User: This site on a DUF2914 domain-containing protein from Gammaproteobacteria is mostly loops, with hydrophobic side chains lying among acidic ones. How can an antibody Fv cover the greasy parts while accommodating the charges?

Target: MCKTLVRAMVASALMLVFSLPAWAEGTIARAQFSTDVIDREPIDDIGPTVKVEYGEIQKVYFFTDLRDMSGTRVVHRWTLDGDSQAEVAFDIGGDRWRVWSSKRLLPGFDGKWAVEIVQDGEIIETRSFDYVDDY

Starting Fv: VH: EVQLVQSGAEVKKPGSSVKVSCKASGGTFRGIYISWVRQAPGQGLEWMGVIFTGYGITNYAQKFQGRVTITADESTSTAYMELSSLRSEDTAVYYCARSLYNFKALAYWGQGTLVTVSS VL: NFMLTQPHSVSESPGKTVTISCTRSSGNIGRNGVQWYQQRPGSAPTTVIYENNKRPSGVPDRFSGSIDSSSNSASLTISGLKTEDEADYYCQSASVIDIVLVFGGGTKLTVL

Predicted complex (target, then binder):
Amino acid sequence: MCKTLVRAMVASALMLVFSLPAWAEGTIARAQFSTDVIDREPIDDIGPTVKVEYGEIQKVYFFTDLRDMSGTRVVHRWTLDGDSQAEVAFDIGGDRWRVWSSKRLLPGFDGKWAVEIVQDGEIIETRSFDYVDDY
Amino acid sequence: EVQLVQSGAEVKKPGSSVKVSCKASGGTFRGIYISWVRQAPGQGLEWMGVIFTGYGITNYAQKFQGRVTITADESTSTAYMELSSLRSEDTAVYYCARSLYNFKALAYWGQGTLVTVSS
Amino acid sequence: NFMLTQPHSVSESPGKTVTISCTRSSGNIGRNGVQWYQQRPGSAPTTVIYENNKRPSGVPDRFSGSIDSSSNSASLTISGLKTEDEADYYCQSASVIDIVLVFGGGTKLTVL
């Protein structure tokens, strides 16, 4: 989640708003699903639909290139149709930090898959794909 | 034609383990779901767990977690269910069943294996 | 998890129609598919309906399945009853979240 620096109705530059929005610390320079990550880089950009042949498993990577998030904790929260399936946490140690996680897609788990990017407990971005298990 | 042939009936003492085999023929064995279902005398069907073959991914019913192990051997096209710390209430017919195309629907059933637990 | 509730027994005469119900305690009955299994005495179960209303090859079209969302229930309907239909019938559904299969308690069908 972004760090909320000030919530006061201080008549500072943001001025007279009913409430100050929460701000994420840093930015997400890239976020993408990929079939693999090699040499710390995703090899492709897959979506919006993933289809896999009967009896096979498709491994899907989620890659994020995080900027200016040093000292925060970022989580990849994988969901299927809104239900949490797995969480992978990263402690961000630099001003440019590449992290990735993965999930094996098994037959019968068709639906809307998403990764929620959570910074210090707050969802700052969500990316999704549809898994088609066409039986 | 898909067929599942299970090992023969067993008589076991309380506290021991049993390992039932389920040999599949008539289709590919890699990338399929095999479930194990038991039925105590005069009782209904009770799901125990599942394996996705080739990759060895399993899940077990909470009741059996810690006592059941489901495995598969691709070279012999055989799935196994091992139940440990047997008690008299584990007396049942044990079935293996292959799913249709995902784990949700069972399509082919083995003939069943009677396991009797008595002192 | 959820439970599937079936009547303990049903009976009907040859040539008539019977319906066996399967009520789900929580969550949508039809979302992950409802299966129906027939088990004759001394035999392994066989699948007569899958994915709510589909029949495997070789199952007579007098077997049909349906979903009633308002009562959160599934039904197996057997028309033109034959004495060979006398068996135990189990409904079954899945939880994808928990990766489990759940069976109903079973219904003994008697054909009088």

Reply: The starting Fv lies across the target loop from Leu106 to Phe109, reaching Tyr54, Glu56, Ile57 and Tyr135 with VH, and Asp83 with VL. Binder residues carry a VH or VL label, and numbering is sequential along each chain. All structures and binding effects here are computed, and none is an experimental measurement.

User: What do VL p.Arg31His and VL p.Ile99Phe do together?

Reply: VL Arg31, in CDR-L1, grazes target Asp81, while VL Ile99, in CDR-L3, rests against Phe109. Predicted affinity rises, and this design becomes the reference, the best so far, on which further edits are built and judged. VL His31 has no lasting contact, VL Phe99 stays on target Phe109, and VH gains packing against target Glu56, Ile57 and Gly108. Pairing two aromatic rings may help, though neither edit is tested alone.

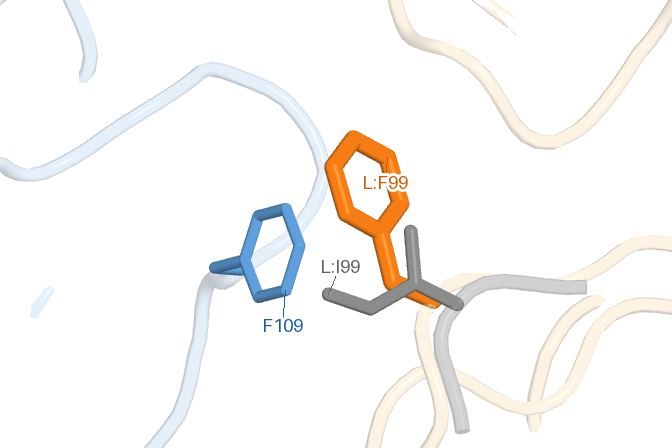
VL p.Ile99Phe beside target Phe109, with the old side chain gray, the new one orange and target residues blue. Dashes in these pictures mark polar contacts in a single prediction; the text counts only contacts that most of the models share.

User: What about VH p.Ser99Gly with VL p.Asn32Tyr?

Reply: Neither VH Ser99, in CDR-H3, nor VL Asn32, in CDR-L1, touches the target consistently. The predicted effect is positive, so both edits join the reference. VH Gly99 still makes no steady contact, VL Tyr32 only brushes target Asp81, and VH Tyr55 loses its packing on Glu56. These contacts do not explain the gain.

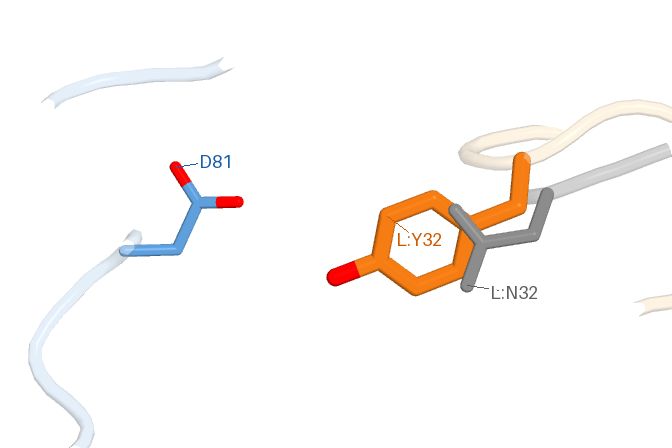
VL p.Asn32Tyr near target Asp81.

User: And VL p.Tyr32Arg with VL p.Val96Met?

Reply: VL Tyr32 skims target Asp81, and VL Val96, in CDR-L3, sits against Phe109. The pair is disfavored by the calculation, and the reference stands. VL Arg32 forms a salt bridge with target Asp81 and meets Leu80, while VL Met96 keeps Phe109. Elsewhere some packing appears, but VH Phe52, VH Asn102 and VH Phe103 lose contact with target Leu106, Pro107 and Gly108, respectively. A poorer fit along that loop may outweigh the new charge pair.

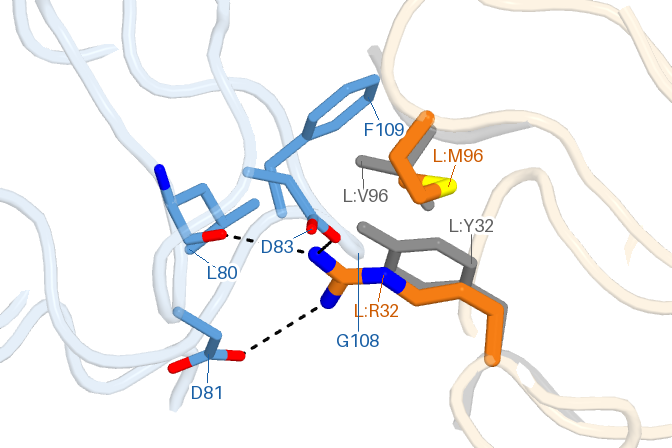
VL p.Val96Met and VL p.Tyr32Arg near target Leu80, Asp81 and Phe109, with the old binder overlaid on the new pose.

User: How does VH p.Tyr33Leu fare with VL p.Val96Ser?

Reply: VH Tyr33, in CDR-H1, lies against target Pro107 and hydrogen-bonds to its backbone; VL Val96 touches Phe109. Predicted affinity falls sharply. No reliable binding arrangement emerges, so the new contacts are unknown. Leucine cannot supply that hydrogen bond and serine offers less nonpolar surface, so either could contribute.

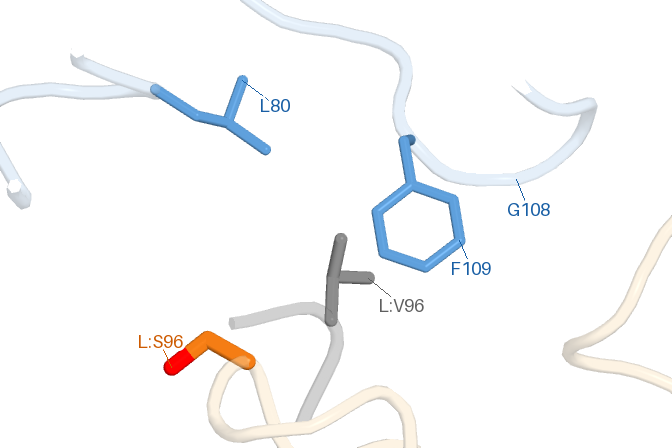
VL p.Val96Ser placed on the reference pose, near target Leu80, Gly108 and Phe109.

User: Suppose those positions take VH p.Tyr33Met and VL p.Val96Leu?

Reply: The same contacts with target Pro107 and Phe109 are at stake. This design is expected to reduce affinity greatly, and its placement is uncertain. VL position 96 stays hydrophobic here, which casts suspicion on the missing tyrosine, although the larger leucine could also fit badly.

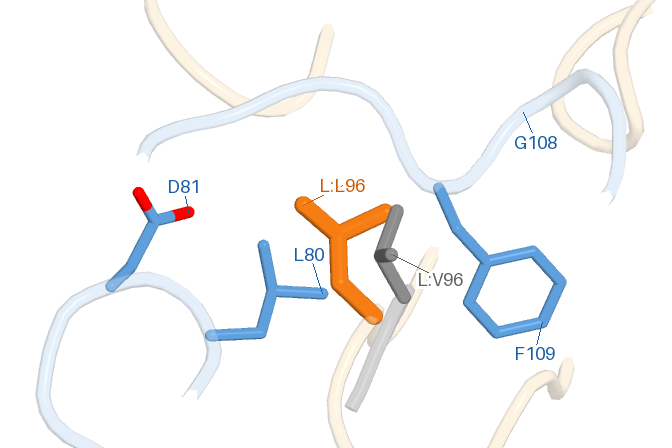
VL p.Val96Leu overlaid on the reference pose, near target Leu80, Asp81 and Phe109.

User: What happens with VH p.Tyr33Val and VH p.Lys104Phe?

Reply: VH Tyr33 holds target Pro107, while VH Lys104, in CDR-H3, touches Gly108 and forms a salt bridge with Asp110. The predicted effect is strongly negative, with no trustworthy pose to inspect. Both replacements lack polar side-chain groups, so the hydrogen bond and salt bridge are presumably lost together.

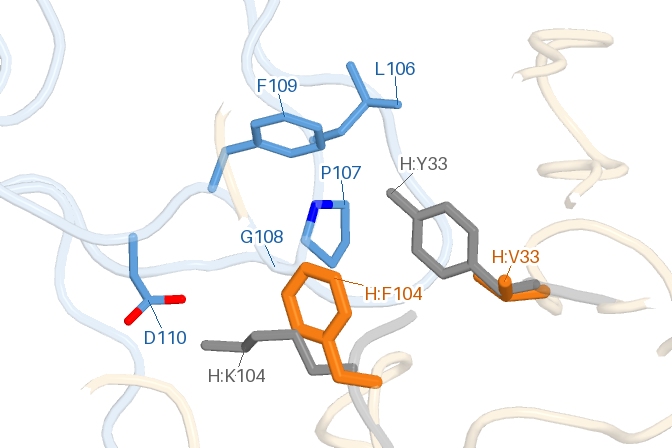
VH p.Lys104Phe and VH p.Tyr33Val on the reference pose, along target Leu106 to Asp110.

User: How about VH p.Ile57Trp with VH p.Asn102Arg?

Reply: VH Ile57, in CDR-H2, meets the target's Ile57 and Leu106; VH Asn102, in CDR-H3, lies against Pro107 and Gly108. The combination is predicted to be very harmful, and the complex cannot be modelled with confidence. Both side chains grow considerably and may crowd the target loop.

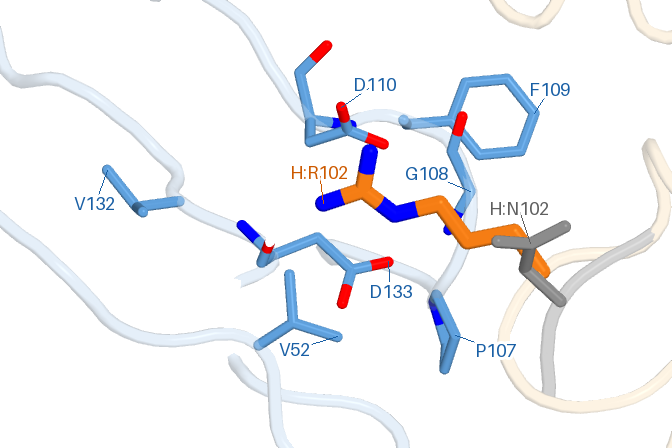
VH p.Asn102Arg superimposed on the reference pose, near target Pro107, Gly108, Asp110 and Asp133.

User: What follows from VH p.Tyr55Val and VH p.Lys104His?

Reply: VH Tyr55, in CDR-H2, hydrogen-bonds to target Glu56 and leans on Ile57, while VH Lys104 pairs with Asp110. Predicted affinity falls steeply, leaving no dependable pose. Valine has no hydroxyl, and histidine is shorter than lysine and mostly neutral, so both target carboxylates may lose their partners.

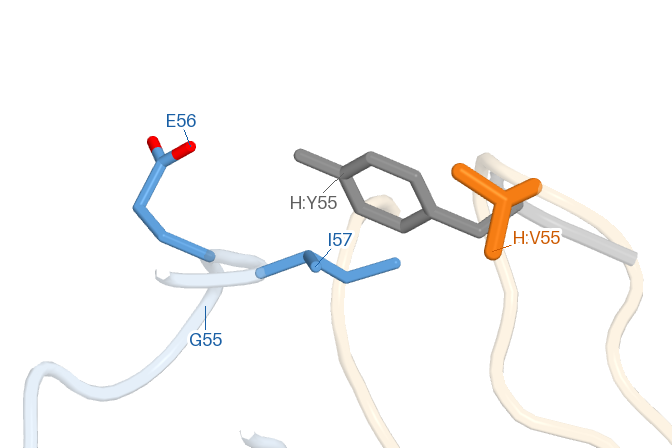
VH p.Tyr55Val set on the reference pose, beside target Gly55, Glu56 and Ile57.

User: And VH p.Tyr55Leu with VH p.Lys104Met?

Reply: The old residues again provide the polar links to target Glu56 and Asp110. The calculation strongly disfavors this design and leaves its binding geometry unresolved. Methionine approximates lysine's shape and leucine retains hydrophobic bulk, suggesting that nonpolar packing is insufficient at one or both positions.

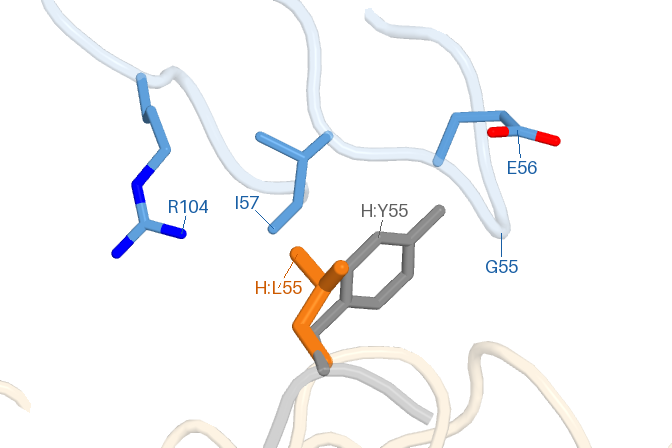
VH p.Tyr55Leu on the reference pose, with target Glu56, Ile57 and Arg104.

User: What do VH p.Gly31Phe and VH p.Tyr101Ile do?

Reply: VH Gly31, in CDR-H1, just reaches target Gly55, and VH Tyr101, in CDR-H3, rests on Tyr54 and Tyr135. Together the edits are expected to reduce affinity substantially. Yet VH Phe31 packs against target Gly55 and Glu56, and VH Ile101 still meets both tyrosines, so the contacts offer no clear explanation. Losing glycine's backbone freedom or introducing a branched side chain could be costly.

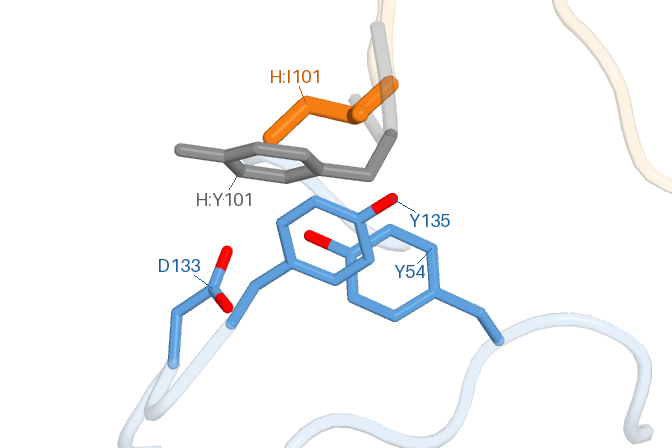
VH p.Tyr101Ile with target Tyr54, Asp133 and Tyr135.

User: What about VH p.Tyr55His with VL p.Tyr32Phe?

Reply: VH Tyr55 engages target Glu56 and Ile57, whereas VL Tyr32 hardly meets Asp81. The predicted effect is large and negative. VH His55 keeps target Ile57 but loses the hydrogen bond to Glu56, VL Phe32 has no stable contact, and VH Phe52 comes off Leu106. Histidine may be too short to replace tyrosine's hydroxyl, though the VL edit could share the blame.

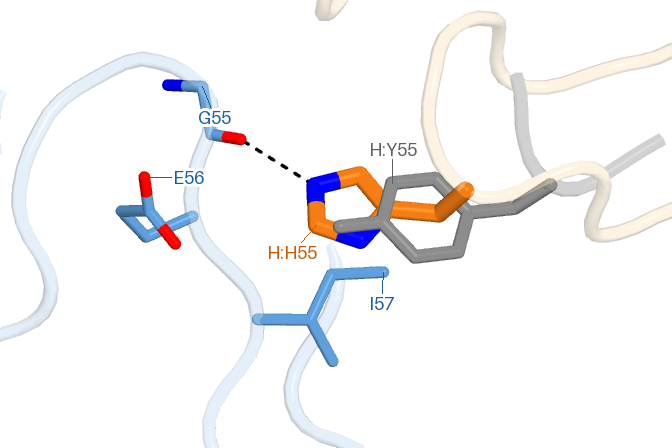
VH p.Tyr55His beside target Gly55, Glu56 and Ile57.

User: What does VH p.Tyr33Trp do alone?

Reply: VH Tyr33 provides both packing and a backbone hydrogen bond at target Pro107. Predicted affinity falls. VH Trp33 rests on target Leu106 instead, without that bond. This isolates a preference for tyrosine, probably because it combines a ring with a well-placed hydroxyl, and agrees with the paired leucine, methionine and valine designs.

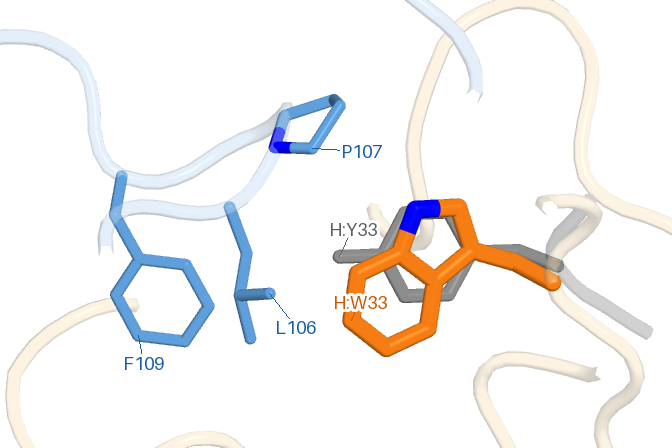
VH p.Tyr33Trp with target Leu106, Pro107 and Phe109.

User: And VH p.Phe52Leu?

Reply: VH Phe52, in CDR-H2, spans two target loops, touching Gly55, Glu56, Ile57, Leu106 and Pro107. The edit is predicted to be harmful. VH Leu52 makes only glancing contact with target Ile57 and Leu106, suggesting that the broad, flat ring fills this space better.

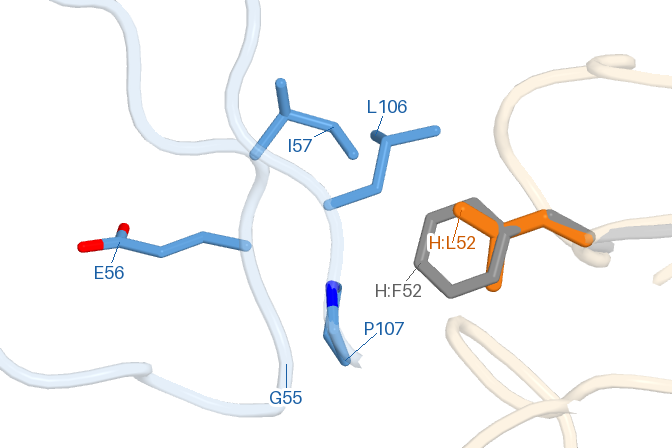
VH p.Phe52Leu among target Gly55, Glu56, Ile57, Leu106 and Pro107.

User: How do VH p.Phe52Tyr and VH p.Phe103Tyr fare?

Reply: VH Phe52 bridges those loops, and VH Phe103, in CDR-H3, covers target Gly108 and Phe109. Predicted affinity falls a long way, and no convincing pose results. Each edit adds only a hydroxyl, but burying one without a hydrogen-bond partner is costly, which might apply at either position.

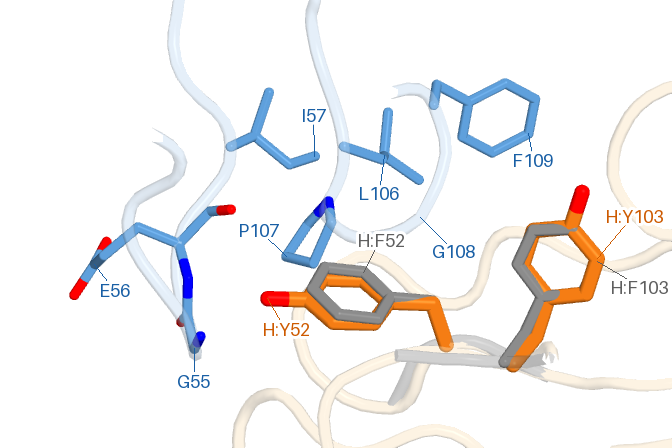
VH p.Phe52Tyr and VH p.Phe103Tyr overlaid on the reference pose, near target Ile57, Pro107 and Phe109.

User: What about VH p.Tyr101Arg?

Reply: VH Tyr101 lies against target Tyr54 and Tyr135. The edit is expected to enhance affinity and enters the reference. VH Arg101 keeps both contacts, and VH Ile57 gains packing on target Arg104. Arginine's flat, cationic end may suit aromatic rings in acidic surroundings, although no salt bridge is modelled for it.

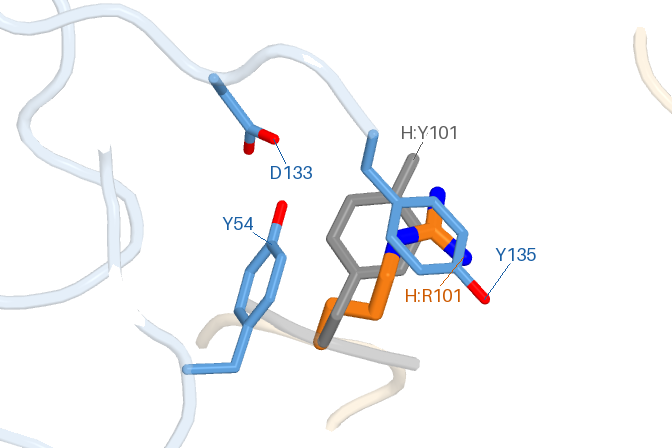
VH p.Tyr101Arg with target Tyr54, Asp133 and Tyr135.

User: Which design ranks highest overall?

Reply: The one carrying VH p.Ser99Gly and p.Tyr101Arg with VL p.Arg31His, p.Asn32Tyr and p.Ile99Phe. The calculation favors it far above the start and models its interface confidently.

Its sequence: VH: EVQLVQSGAEVKKPGSSVKVSCKASGGTFRGIYISWVRQAPGQGLEWMGVIFTGYGITNYAQKFQGRVTITADESTSTAYMELSSLRSEDTAVYYCARGLRNFKALAYWGQGTLVTVSS VL: NFMLTQPHSVSESPGKTVTISCTRSSGNIGHYGVQWYQQRPGSAPTTVIYENNKRPSGVPDRFSGSIDSSSNSASLTISGLKTEDEADYYCQSASVIDFVLVFGGGTKLTVL

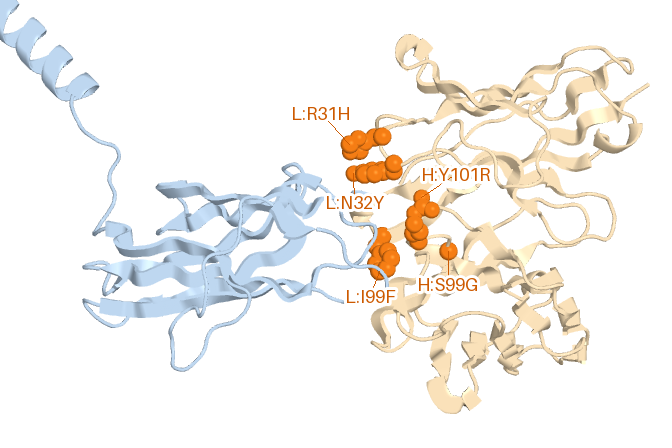
The whole final complex, with the target pale blue, the binder pale orange and side chains that differ from the start as orange spheres.

User: So what does this target want from a binder?

Reply: The predictions favor close packing around target Leu106 to Phe109, with polar partners for nearby acids. Single edits give the clearest preferences: VH Tyr33 for the target's Pro107 backbone, VH Phe52 across the two loops, and VH Arg101 against Tyr54 and Tyr135.

Paired edits suggest, less firmly, keeping VH Tyr55 for target Glu56 and VH Lys104 for Asp110, surrounding target Phe109 with hydrophobic VH Phe103, VL Val96 and VL Phe99, and retaining compact residues at VH positions 31, 57 and 102. The predictions disfavor stripping out the polar links, adding hydroxyls to both VH phenylalanines at the interface, or gaining a salt bridge at the expense of packing on the central loop.